Designing an antibody Fv against CutA

The target was the periplasmic divalent cation tolerance protein CutA from Streptomyces lividans.

Target sequence: MDHEIVIAQTTSDDEEQAKSLARGAVESKLAAGVHIDAPITAFYWWQGKVEAAQEWRISYMTSSDRLPALEAWLHERHPYDVPQWVTLPVTGGSEAYLSWVVDETRPQ

Starting Fv, numbered sequentially along each chain: VH: QVQLVESGGGVVQPGRSLRLSCAASGFTLSDYAMHWVRQAPGKGLEWVALIKRDPKYKYYSDSVKGRFTISRDNSKNTLYLQLKSLRPDDTAVYYCVGANYPFRPQRLDHWGQGTLVTVSS VL: DIQMTQSPSSLSASIGDRVTITCRASRHINNKVNWYQHKPGRAPKLLIYEASKLHAGVPSRFSGSGSGTDFTFTISSLQPEDFATYYCQQSYEIPTAFGGGTKVDIK

No experiment stands behind these structures and binding outcomes; all are computed predictions.

1. The predicted effect of heavy-chain Y57F and R104Y on binding was favorable, and this design became the parent sequence. In CDR-H3, R104 had only grazed the target, whereas Y104 packed against target D13, P79 and Y80 and hydrogen-bonded to D13 and Q17. In CDR-H2, F57 stayed against target H75 but lost the hydrogen bond to E71. The gain probably came from Y104, whose ring and hydroxyl suit a partly polar surface, although neither mutation was tested alone.

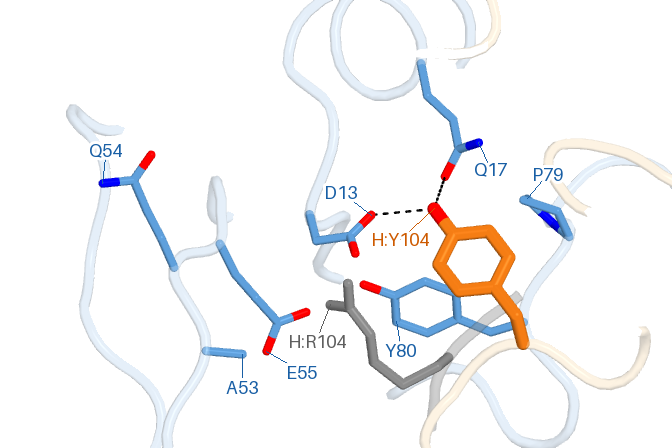
Heavy-chain R104Y beside target D13, Q17, P79 and Y80, with the old side chain gray, the new one orange and target residues blue. Here and below, any dashes link polar atoms that lie close in one sampled model; the discussion ignores those that don't recur across predictions.

2. Heavy-chain R53Y and P102S with light-chain N30Y gave a large regression in predicted binding. The complex could not be modelled reliably, so the new contacts were unknown. In the parent, heavy-chain R53 had formed a salt bridge with target D81, P102 had rested against target Y44 and W46, and light-chain N30 had hydrogen-bonded to target D14. Disturbing any of these could have been responsible.

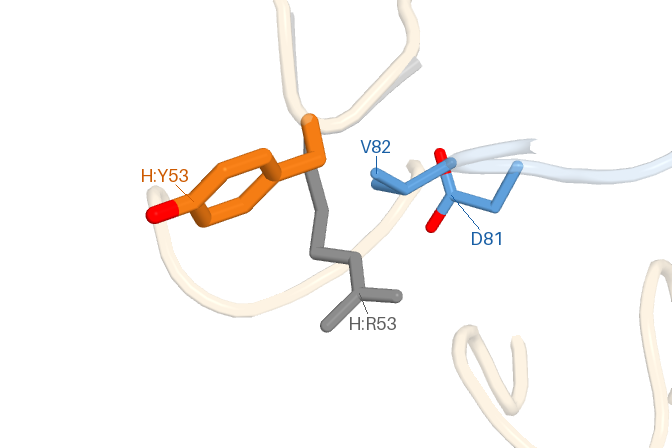
Heavy-chain R53Y, overlaid on the parent pose, beside target D81 and V82.

3. The design with heavy-chain P102K and F103G and light-chain N30R was predicted to bind worse than the parent. Heavy-chain G103 kept a backbone hydrogen bond to target D81 but had no ring to pack against Y44 and Y80, while K102 lay against target W46 and V82. Light-chain R30 gained salt bridges to target D13 and D14, but nearby H28 lost its contacts. The lost packing may have outweighed the new charge pairs.

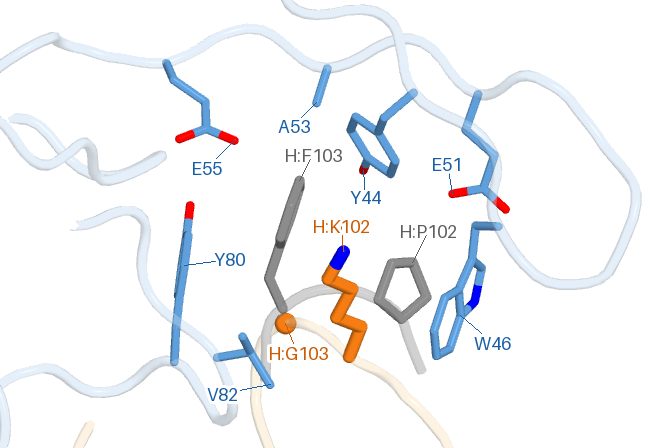
Heavy-chain F103G and P102K near target Y44, W46, Y80 and V82.

4. With heavy-chain F103Y and Y104L present, the modelled hold on the target loosened. Y103 still packed against target Y44 and Y80 but lost the backbone hydrogen bond to D81. Leucine, shorter than tyrosine and without a hydroxyl, kept none of the contacts of heavy-chain Y104, which was the likelier cost.

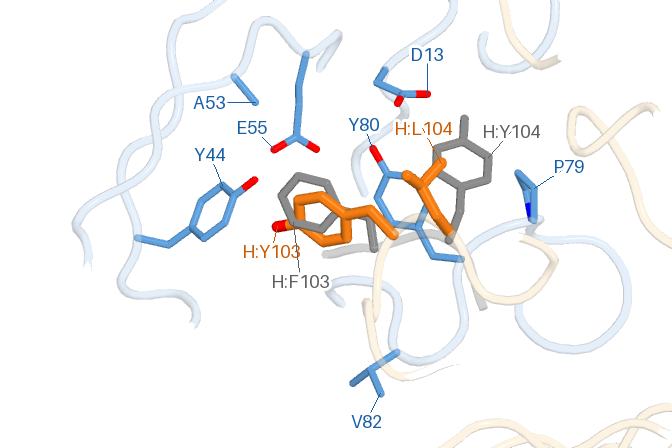
Heavy-chain F103Y and Y104L near target D13, Y44, P79 and Y80.

5. Heavy-chain A33K, R53I and F103Y strongly disfavored predicted binding, and no dependable pose emerged. Isoleucine could not reproduce the salt bridge from R53 to target D81. Lysine may also have crowded the CDR-H1 site where the small A33 had just brushed that aspartate, but the causes could not be separated.

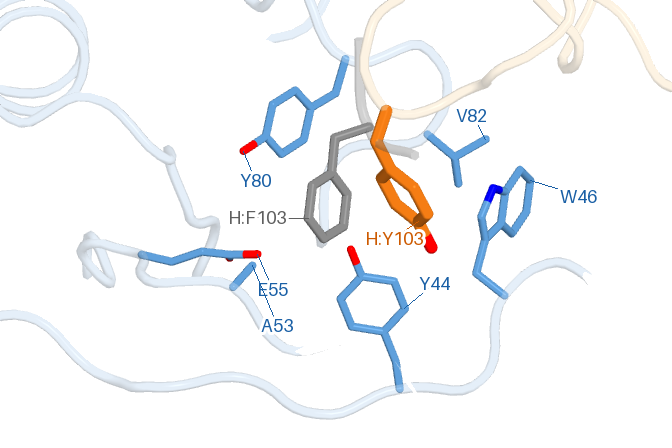
Heavy-chain F103Y near target Y44, W46 and Y80.

6. The computed effect of heavy-chain R53I, N100H and P105H was very unfavorable. I53 touched only target V82, giving up every contact with D81. Heavy-chain H100 lost the hydrogen bond to target Q47, and H105 packed against target P79 and Y80 instead of Y80 and D81. Heavy-chain F103 also lost its backbone bond to target D81, suggesting that the grip around this aspartate mattered.

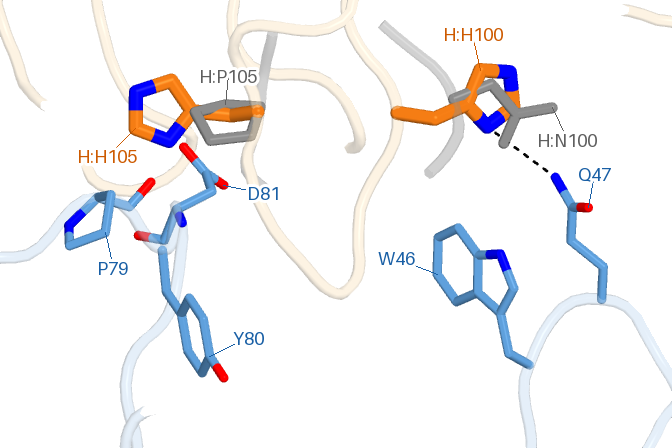
Heavy-chain P105H and N100H near target W46, Q47, P79, Y80 and D81.

7. Heavy-chain K52R with light-chain K32R fell far behind the parent in predicted binding. Heavy-chain R52 kept the hydrogen bonds to the backbone of target H78 and Y80 and added one to that of H75. Light-chain R32 kept the salt bridge to target D13. Light-chain H28 lost its hydrogen bond to target D14, but the contacts did not explain so large a drop.

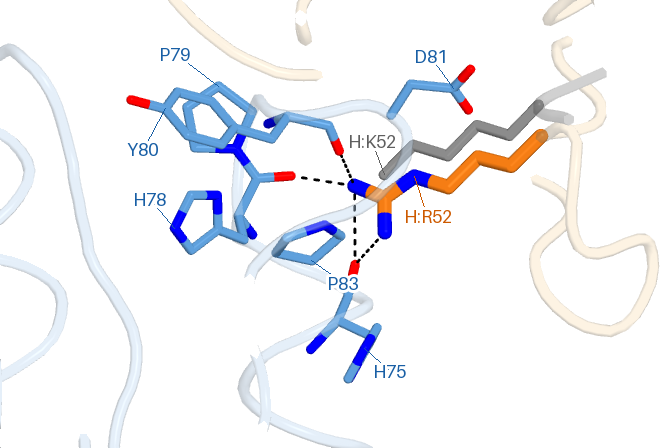
Heavy-chain K52R beside target H75, H78, Y80 and D81.

8. The design with heavy-chain Y101G, P102K and Q106H was predicted to bind better, and became the parent sequence. K102 packed against target W46 and formed a salt bridge with E51, while heavy-chain F103 gained contacts with target D13 and E55. Positions 101 and 106 made little or no contact before or after. The same lysine had missed target E51 in design 3, so its reach may have depended on the surrounding loop, here including a flexible glycine.

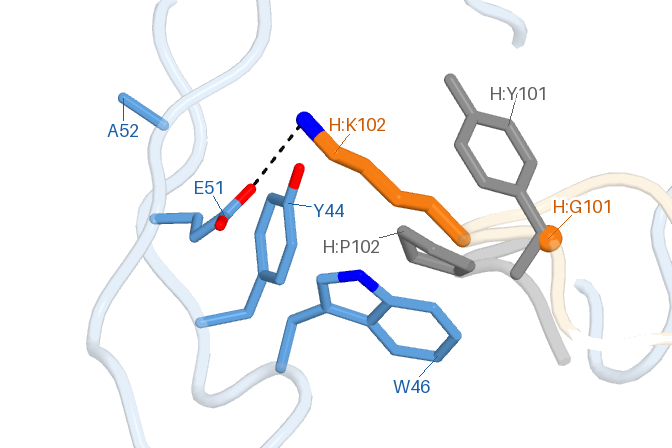
Heavy-chain P102K and Y101G near target Y44, W46 and E51.

9. With heavy-chain F57L and Y104H and light-chain I94R present, the modelled hold weakened. Heavy-chain L57 still packed against target H75. H104 kept most of the tyrosine's contacts but, perhaps being too short, lost the hydrogen bond to target Q17. Light-chain R94 exchanged packing on target P79 for hydrogen bonds to the backbone of H75, E76 and H78. These apparently did not offset the losses, which included the salt bridge from heavy-chain K102 to target E51.

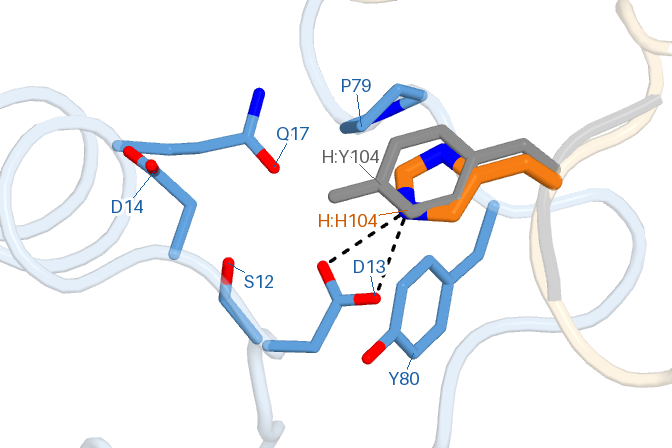
Heavy-chain Y104H near target D13, Q17, P79 and Y80.

10. Heavy-chain R53H and light-chain H28N disfavored predicted binding. Heavy-chain H53 kept its backbone hydrogen bond to target D81 and its packing against D81 and V82, but the mostly uncharged histidine formed no salt bridge. In CDR-L1, N28 lost both the hydrogen bond to target D14 and the packing against E16. Either change could have accounted for the decline.

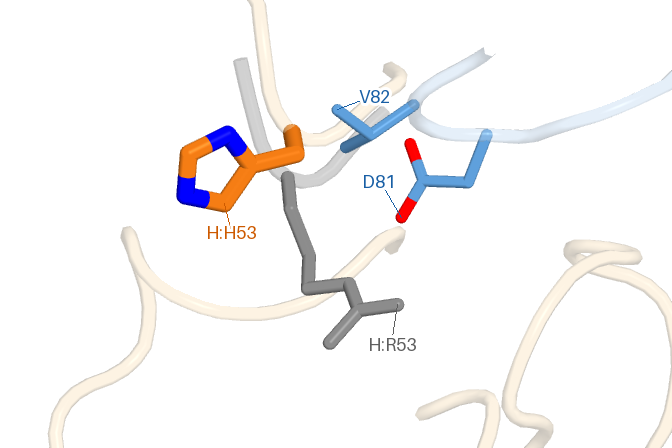
Heavy-chain R53H beside target D81 and V82.

11. The predicted effect of heavy-chain F57Y and D109S with light-chain P95K was favorable, and all three entered the parent sequence. The restored heavy-chain Y57 added a hydrogen bond to its packing against target H75, and K102 gained packing and a hydrogen bond with target Y44. The other two positions made no lasting contact. They may have acted through loop shape or by making the binder more positive toward an acidic surface.

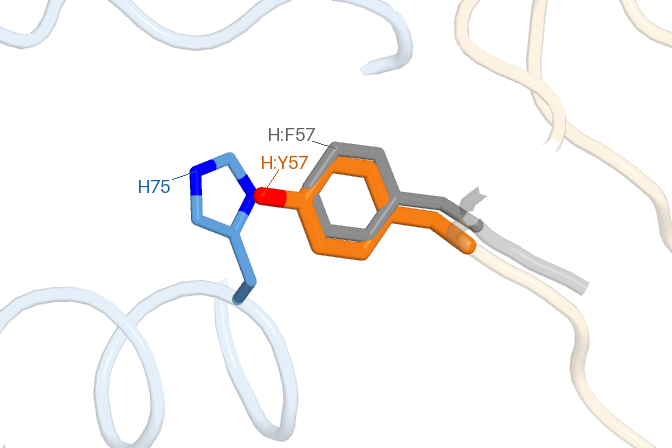
Heavy-chain F57Y beside target H75.

12. Light-chain V33L and E93D left predicted binding about the same, and the parent was kept. Position 33 stayed clear of the target, and either acidic residue at 93 only skimmed target P79. These conservative mutations had little contact to alter.

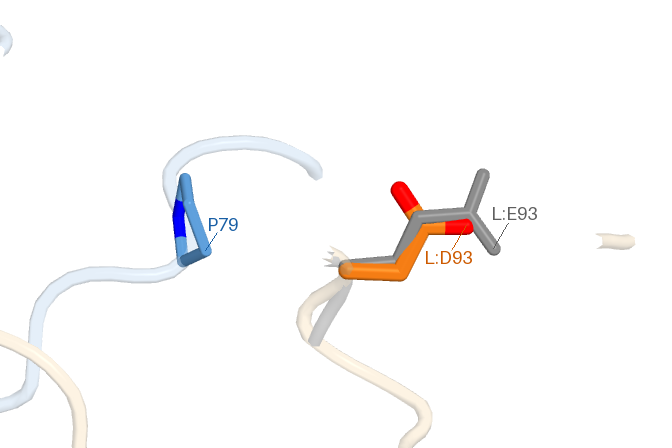
Light-chain E93D near target P79.

13. The design with heavy-chain N100D and L108F and light-chain E93D was predicted to bind about as well as the parent, and was not adopted. Heavy-chain D100 lost the hydrogen bond to target Q47, suggesting that this bond was dispensable. Heavy-chain F108, like the leucine, made no lasting contact, and light-chain D93 remained at the fringe of target P79.

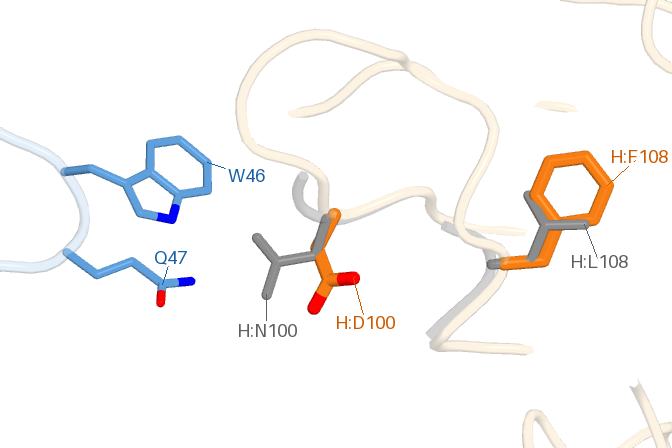
Heavy-chain N100D and L108F with target W46 and Q47.

14. With heavy-chain N100S and light-chain H28F and Y92K present, the modelled hold loosened. Light-chain K92 formed a salt bridge with target D14 but gave up the tyrosine's packing there and its hydrogen bonds with Q17. Light-chain F28 lost contact with target D14 and E16, and heavy-chain S100 with target Q47. Heavy-chain K102 also lost its bonds to target Y44 and E51. A new charge pair was apparently a poor exchange for this network.

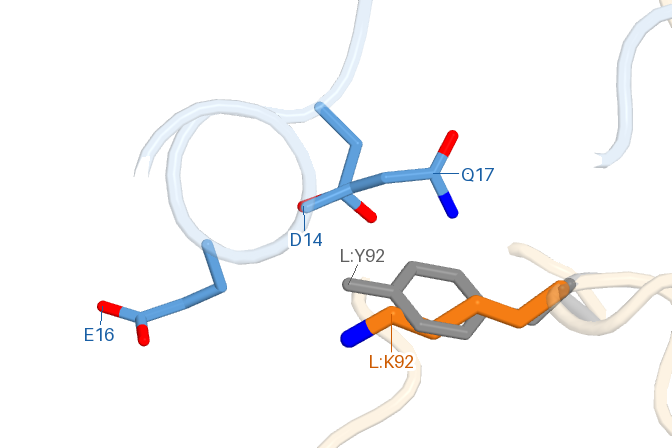
Light-chain Y92K near target D14, E16 and Q17.

15. Heavy-chain K102F with light-chain N30S and E93F had a roughly neutral influence on predicted binding, so the parent stood. Heavy-chain F102 lost the salt bridge to target E51 and the hydrogen bond to Y44 but still packed against Y44 and W46, where an aromatic ring may have compensated. Light-chain S30 preserved the hydrogen bond to target D14, and F93 scarcely met target P79.

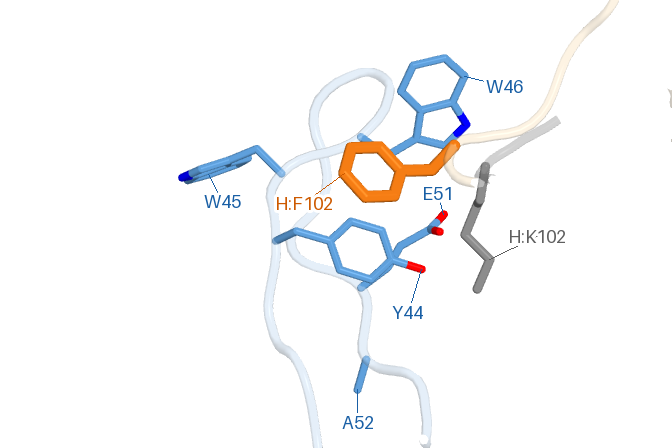
Heavy-chain K102F near target Y44, W46 and E51.

16. The computed effect of heavy-chain R53H and N100Y with light-chain I94Y was strongly unfavorable. Heavy-chain H53 again lacked the salt bridge to target D81. Light-chain Y94, perhaps too bulky, lost the isoleucine's packing against target R77, H78 and P79, and heavy-chain Y57 lost its hydrogen bond to target H75. Heavy-chain Y100 kept the bond to target Q47 and added packing against W46 and Q47, apparently too little to compensate.

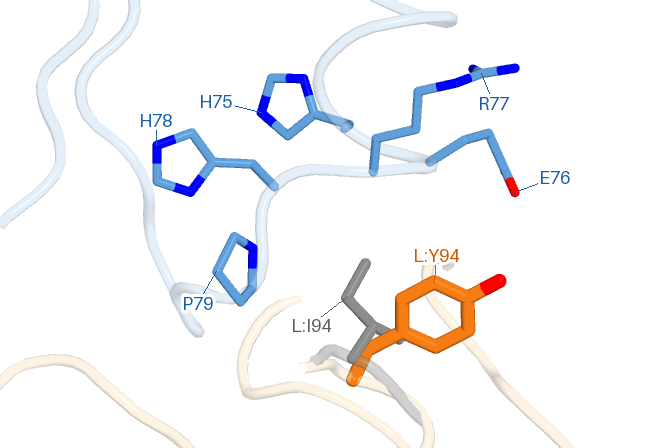
Light-chain I94Y near target E76, R77, H78 and P79.

17. Heavy-chain L108F with light-chain T96S brought no appreciable change in predicted binding, and the parent was kept. Neither position held a steady contact before or after. Heavy-chain Y104 and light-chain Y92 each lost a hydrogen bond to target Q17 without evident cost, a caution against reading too much into any single modelled bond.

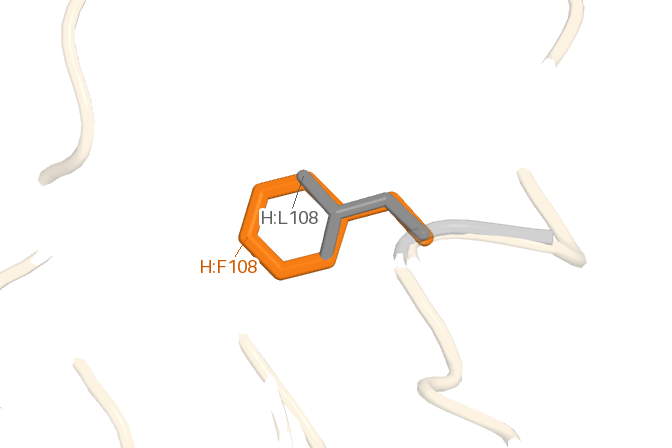
Heavy-chain L108F, with no target residue close enough to be drawn.

Design 11 was the best overall, with a confidently modelled interface and far better predicted binding than the starting Fv. It carried heavy-chain Y101G, P102K, R104Y, Q106H and D109S and light-chain P95K.

Final sequence: VH: QVQLVESGGGVVQPGRSLRLSCAASGFTLSDYAMHWVRQAPGKGLEWVALIKRDPKYKYYSDSVKGRFTISRDNSKNTLYLQLKSLRPDDTAVYYCVGANGKFYPHRLSHWGQGTLVTVSS VL: DIQMTQSPSSLSASIGDRVTITCRASRHINNKVNWYQHKPGRAPKLLIYEASKLHAGVPSRFSGSGSGTDFTFTISSLQPEDFATYYCQQSYEIKTAFGGGTKVDIK

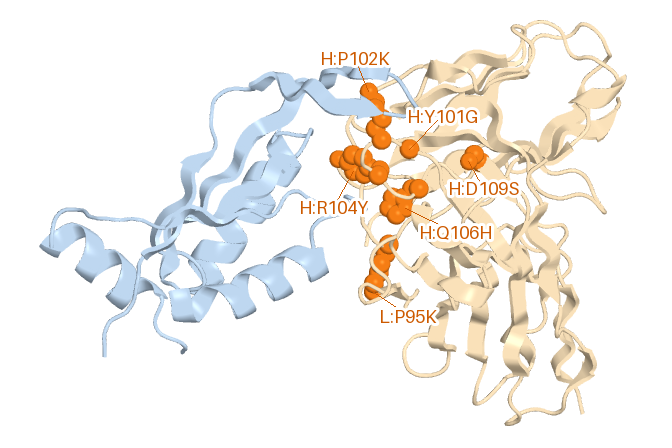
The final complex, with the target pale blue, the binder pale orange and side chains that differ from the start as orange spheres.

Although mutations were always tested in groups, the predictions favored a consistent arrangement around the target's H78–V82 loop. Heavy-chain R53 paired with target D81, heavy-chain K52 bonded to the loop's backbone, and heavy-chain P105 and light-chain I94 packed against it. The target's Y44, P79 and Y80 suited the rings of heavy-chain F103 and Y104, the latter also offering a hydroxyl toward target D13 and Q17. Target Y44 and W46 accepted lysine or phenylalanine at heavy-chain 102, and target H75 suited heavy-chain Y57. The acidic patch at target D13, D14 and E16 was best met by light-chain H28, K32 and Y92, with a small hydrogen-bonding residue at 30.

The predictions argued against replacing heavy-chain R53, removing the rings at heavy-chain 103 or 104, disturbing light-chain H28, Y92 or I94, and exchanging both heavy-chain K52 and light-chain K32 for arginine. They favored adding charge pairs only where the existing packing and hydrogen bonds were largely preserved.